Side-chain changes in an antibody Fv directed at PRTRC system protein C

A helical arginine, approached by several antibody residues at once, was the most distinctive residue of the site on PRTRC system protein C from Comamonadaceae. All structures and binding effects here were computed rather than measured, and may be mistaken.

Target sequence: MALIAKTISRTFKFNGMTLADPSPEMDMETVKRFYANQYPELLNSVVEGPVTKGTVSTYTFIRAVGAKG

Starting Fv: VH: QVQLVQSGAEVKKPGSSVKVSCKASGGSSSYYLISWVRQAPGQGLEWMGGILEKLGMPNYAQKFQGRVTITADESTSTAYMELSSLRSEDTAVYYCARARLGKKGFSMDVWGKGTTVTVSS VL: QSVLTQPPSVSAAPGQKVTISCSGSSSNNGHPEFSWYQQLPGTAPKLLIYDNNKRPSGIPDRFSGSKSGTSATLGITGLQTGDEADYYCGTDDYNGAMIPVFGGGTKLTVL

The prefixes H: and L: mark the binder's heavy and light chains, each numbered sequentially, and target residues carry no prefix. The site comprised a loop (Ala20 to Asp27) and the following helix, which bore Arg33 and Phe34. Initially, CDR-L3 lay against the helix, while CDR-H2 and CDR-H3 reached both helix and loop. Each design was built from the best so far, the incumbent, and compared with it.

(1) The predicted annotation for H:Leu101→Trp, L:Asp92→Tyr and L:Ala97→Asp was strongly affinity-reducing, and the starting Fv remained the incumbent. H:Leu101 had rested against Ser23 and Met26, L:Asp92 had paired with Arg33, and L:Ala97 had touched Ala36. Added bulk or charge may have fitted poorly, but the complex could not be modelled reliably enough to tell.

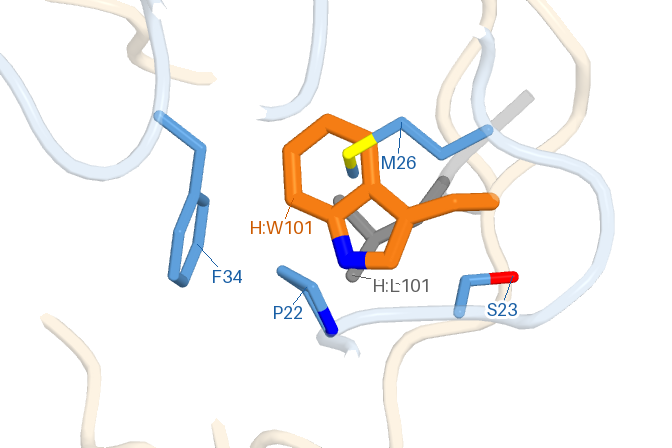
H:Leu101→Trp, with the old side chain gray, the new one orange, and target residues Pro22, Ser23, Met26 and Phe34 blue. The close-ups each come from a single predicted structure, whose polar contacts are dashed; only those that persist from model to model count as bonds in the text.

(2) Should the binder carry L:His31→Trp and L:Met98→Asp, its affinity was expected to fall, so neither was kept. Position L:31 made no lasting contact in either form. L:Asp98 preserved the backbone hydrogen bond and packing with Arg33 but gave up methionine's contacts with Met26 and Phe34. A short, charged side chain probably suited that hydrophobic patch poorly.

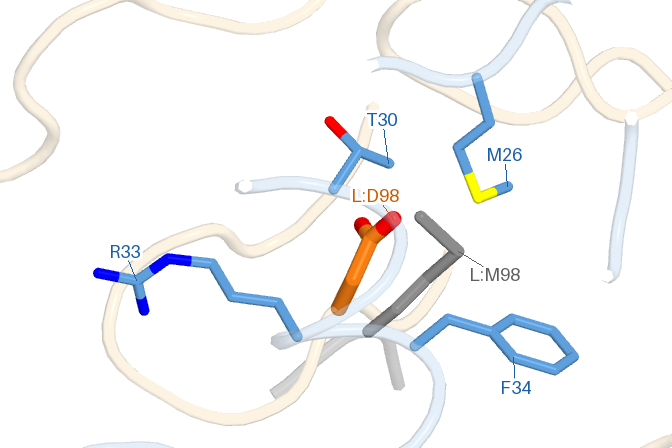
L:Met98→Asp beside Met26, Thr30, Arg33 and Phe34.

(3) The design with H:Gly105→Tyr and L:Asn95→Trp was predicted to bind less strongly than the incumbent and was set aside. The original residues had grazed Thr30 and Leu43, respectively, and neither aromatic ring found a steady partner. The contacts left the decline largely unexplained, although CDR-H3 may have depended on glycine's flexibility.

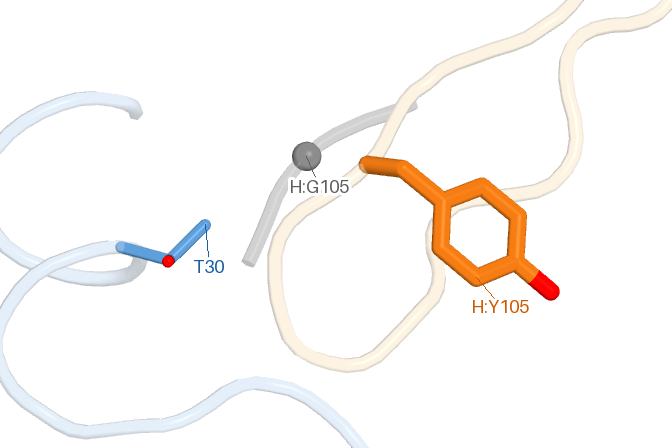
H:Gly105→Tyr shown with Thr30.

(4) H:Leu52→Glu, L:Asp92→Glu and L:Asn95→Asp amounted to a predicted downgrade in binding and were dropped. H:Glu52 still met Phe34 but no longer Pro22, L:Glu92 did not maintain the Arg33 salt bridge, and L:Asp95 had no steady partner. Placing a carboxylate against nonpolar rings was one plausible cost.

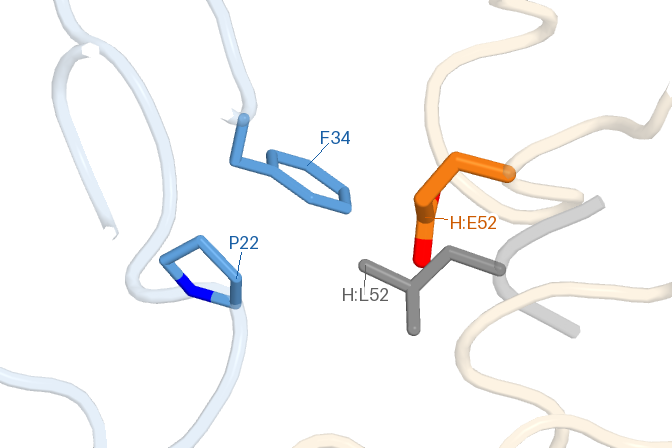
H:Leu52→Glu beside Pro22 and Phe34.

(5) Relative to the incumbent, H:Lys54→Arg, H:Gly102→Arg and L:Tyr94→Phe were predicted to favor complex formation, and all three were carried forward. Where lysine had made no stable contact, H:Arg54 hydrogen-bonded to the backbone of Asp21 and Pro22. H:Arg102 only brushed Met26 and Thr30, and L:94 stayed unengaged. The guanidinium at H:54, able to donate to several carbonyls, was the likeliest contributor, though it was not tested alone.

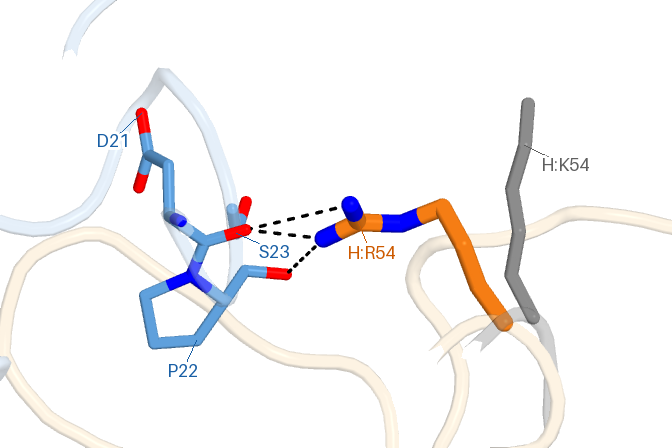
H:Lys54→Arg beside Asp21, Pro22 and Ser23.

(6) With H:Met57→Ile, H:Leu101→Met and H:Lys104→Arg in place, modelled binding stayed about level, and the incumbent stood. H:Ile57 added Phe34 to the existing Tyr35 contact. H:Met101 kept Met26 but lost Pro22 and Ser23, while H:Arg104 lacked lysine's salt bridge to Asp27 despite its equal charge. Gains and losses may have cancelled.

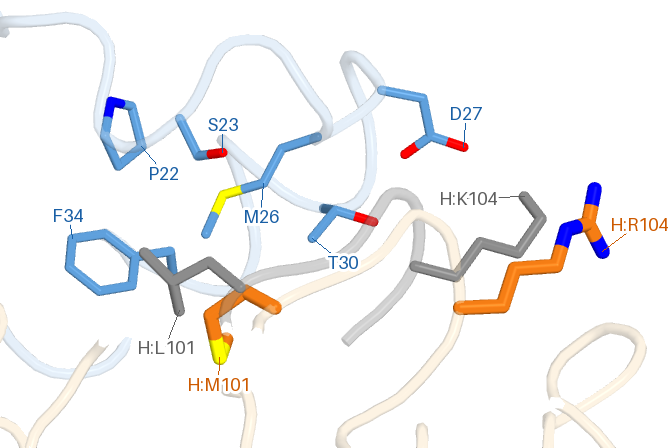
H:Leu101→Met and H:Lys104→Arg with Pro22, Ser23, Met26, Asp27 and Thr30.

(7) H:Leu101→Tyr, H:Lys104→Tyr and L:Asp93→Ser were annotated as affinity-reducing in the prediction and were not retained. H:Tyr101 touched only Met26 among leucine's three partners, H:Tyr104 forfeited the Asp27 salt bridge, and L:Ser93 lost a marginal contact with Arg33. The backbone bond from H:Lys103 to Asp27 also disappeared, suggesting that the rings had unsettled CDR-H3.

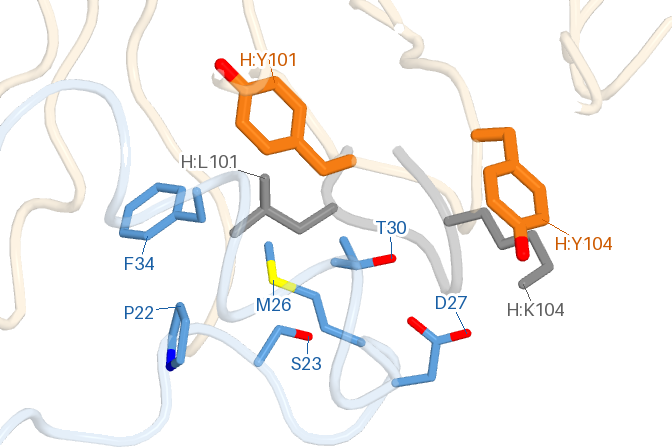
H:Leu101→Tyr and H:Lys104→Tyr with Pro22, Ser23, Met26 and Asp27.

(8) Should the binder carry H:Leu55→His and H:Arg102→Lys, its affinity was predicted to hold roughly steady, which left the incumbent in place. Histidine lay against Ala20 as leucine had, and H:102 remained peripheral. H:Asn59 gained contact with Gln38, while contacts with Pro22, Ser23 and Asp27 were lost elsewhere at no evident net cost.

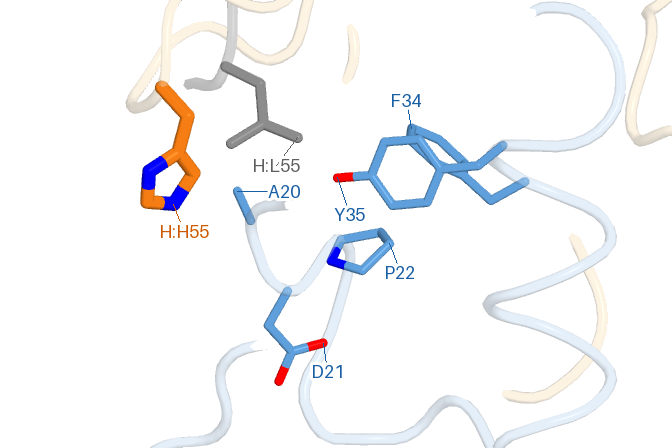
H:Leu55→His with Ala20, Asp21, Pro22, Phe34 and Tyr35.

(9) The design with H:Leu52→Ile, H:Asn59→Ile and H:Leu101→Val was computed to bind about as strongly as the incumbent and did not replace it. H:Ile52 and H:Val101 both let go of Pro22, which H:Leu55 picked up. H:Ile59 traded a hydrogen bond to Asn37 for packing against Phe34. This surface apparently accepted several arrangements of aliphatic side chains.

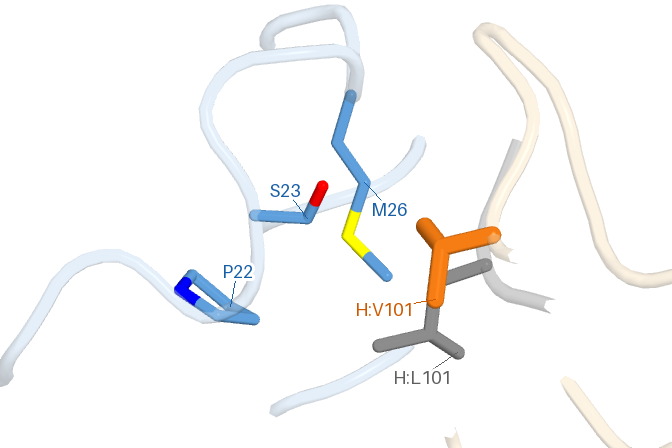
H:Leu101→Val beside Pro22, Ser23 and Met26.

(10) H:Leu101→Val with H:Gly105→Ile was a downgrade to predicted binding and was discarded. Valine again kept Ser23 and Met26, while isoleucine lost glycine's faint contact with Thr30. The H:Lys103 backbone bond and H:Lys104 salt bridge to Asp27 both broke. Because valine had been tolerated in design 9, albeit with other changes, suspicion fell on the loss of glycine.

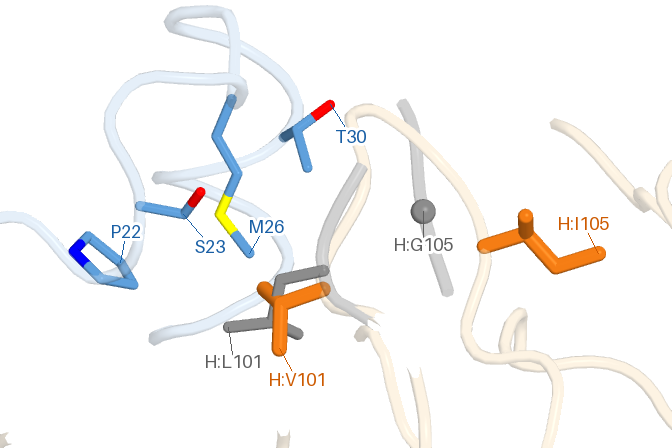
H:Leu101→Val and H:Gly105→Ile with Pro22, Ser23, Met26 and Thr30.

(11) Relative to the incumbent, H:Arg54→Phe and H:Met57→Ile seemed in the model to disfavor complex formation, and neither was adopted. H:Ile57 gained Phe34, as in design 6, but H:Phe54 merely skimmed Asp21 and Pro22. Its ring could not donate arginine's hydrogen bonds, the more probable source of the decline.

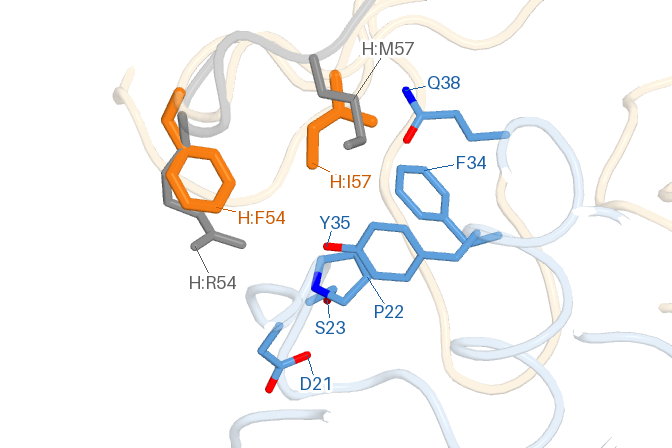
H:Arg54→Phe and H:Met57→Ile with Asp21, Pro22, Phe34 and Tyr35.

(12) With L:Gly96→Asn and L:Ala97→Ile in place, predicted binding fell sharply, and the incumbent was kept. The glycine backbone had hydrogen-bonded to Arg33, and the alanine had sat against Ala36 and Asn37. No dependable structure emerged for the new complex, but CDR-L3 may have run too close to the helix to admit larger residues.

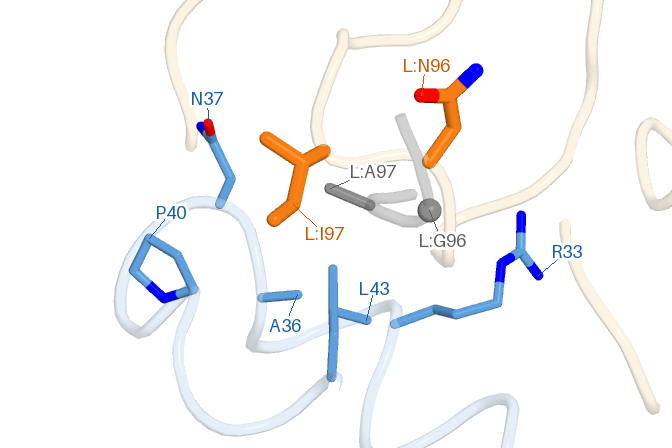
L:Gly96→Asn and L:Ala97→Ile laid onto the incumbent's pose, with Arg33, Ala36, Asn37, Pro40 and Leu43.

(13) The predicted annotation for L:Asp92→Asn and L:Met98→Ile was affinity-enhancing, and this design became the incumbent. L:Ile98 exchanged Met26 for Thr30 while holding Arg33 and Phe34, and H:Leu33 and H:Met57 also came to rest on Phe34. L:Asn92 surrendered both the salt bridge and a backbone hydrogen bond to Arg33. Fuller packing around the helix may have outweighed those losses.

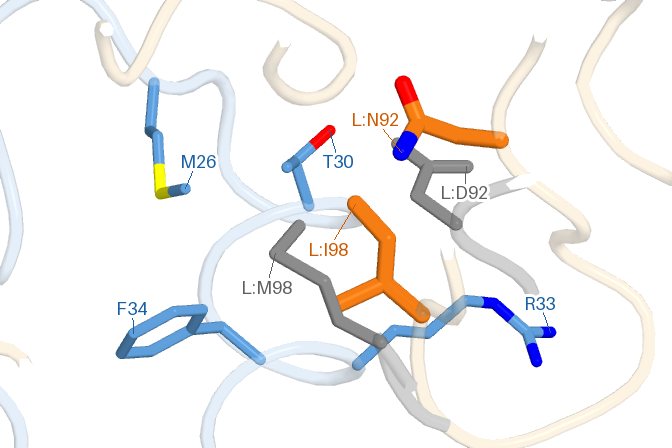
L:Asp92→Asn and L:Met98→Ile with Met26, Thr30, Arg33 and Phe34.

(14) Should the binder carry H:Lys104→Glu, H:Gly105→Glu and L:Phe94→Tyr, its affinity was expected to fall, and the changes were rejected. H:Glu104 put a negative charge near Asp27, probably turning attraction into repulsion, and H:Glu105 lost glycine's light touch on Thr30. L:Phe94 had by then settled against Thr30 and Arg33, whereas tyrosine retained only the backbone hydrogen bond to Arg33. Any of the three could have contributed.

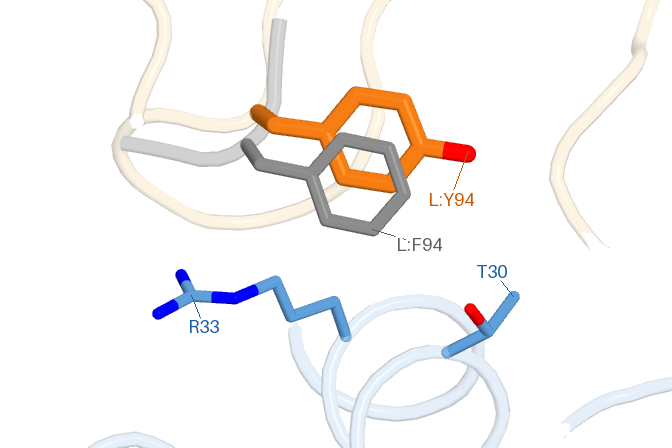
L:Phe94→Tyr beside Thr30 and Arg33.

(15) The design with H:Pro58→Ala and L:Ile98→Leu was predicted to bind more strongly than the incumbent and replaced it. H:Ala58 kept the backbone hydrogen bond to Gln38, and L:Leu98 met Thr30, Arg33 and Phe34 as isoleucine had. These unchanged contacts did not explain the gain, though a freer backbone or closer fit was possible.

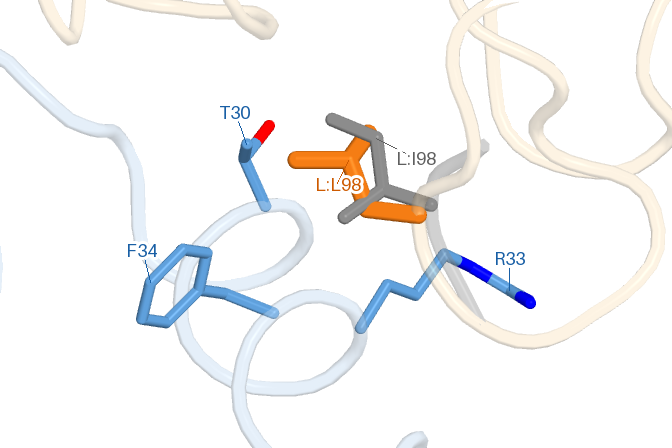
L:Ile98→Leu beside Thr30, Arg33 and Phe34.

Design 15 was the best overall, with predicted binding far better than at the start and an interface modelled with moderate confidence. It carried H:Lys54→Arg, H:Pro58→Ala, H:Gly102→Arg, L:Asp92→Asn, L:Tyr94→Phe and L:Met98→Leu.

Final Fv: VH: QVQLVQSGAEVKKPGSSVKVSCKASGGSSSYYLISWVRQAPGQGLEWMGGILERLGMANYAQKFQGRVTITADESTSTAYMELSSLRSEDTAVYYCARARLRKKGFSMDVWGKGTTVTVSS VL: QSVLTQPPSVSAAPGQKVTISCSGSSSNNGHPEFSWYQQLPGTAPKLLIYDNNKRPSGIPDRFSGSKSGTSATLGITGLQTGDEADYYCGTNDFNGALIPVFGGGTKLTVL

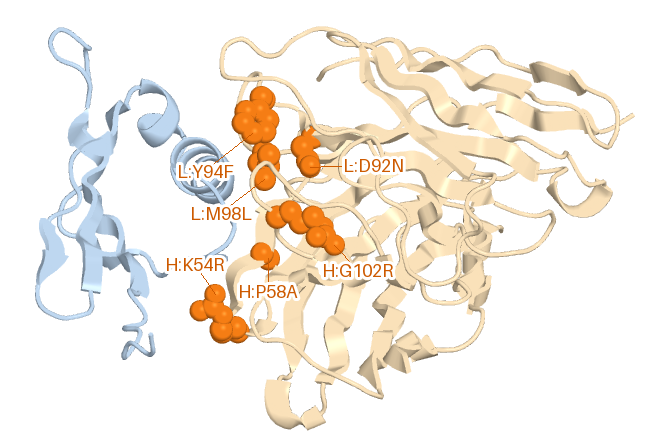
The whole final complex, with the target pale blue, the binder pale orange and side chains differing from the start as orange spheres.

On the helix, the predictions favored nonpolar cover: H:Leu33, H:Leu52, H:Met57 and L:Leu98 around Phe34, and L:Phe94 against Thr30 and Arg33. Arg33 was held by packing and CDR-L3 backbone hydrogen bonds, and its salt bridge appeared dispensable. On the loop, they favored arginine at H:54 for the backbone of Asp21 and Pro22, a medium-sized nonpolar residue at H:101 against Met26, and H:Lys104 with the H:Lys103 backbone at Asp27.

Because changes always came in groups, the liabilities of single residues remained inferences. The predictions argued against acids at H:52, H:104 or L:98, aromatic rings at H:54, H:101 or H:104, and enlargement of H:Gly105, L:Gly96 or L:Ala97.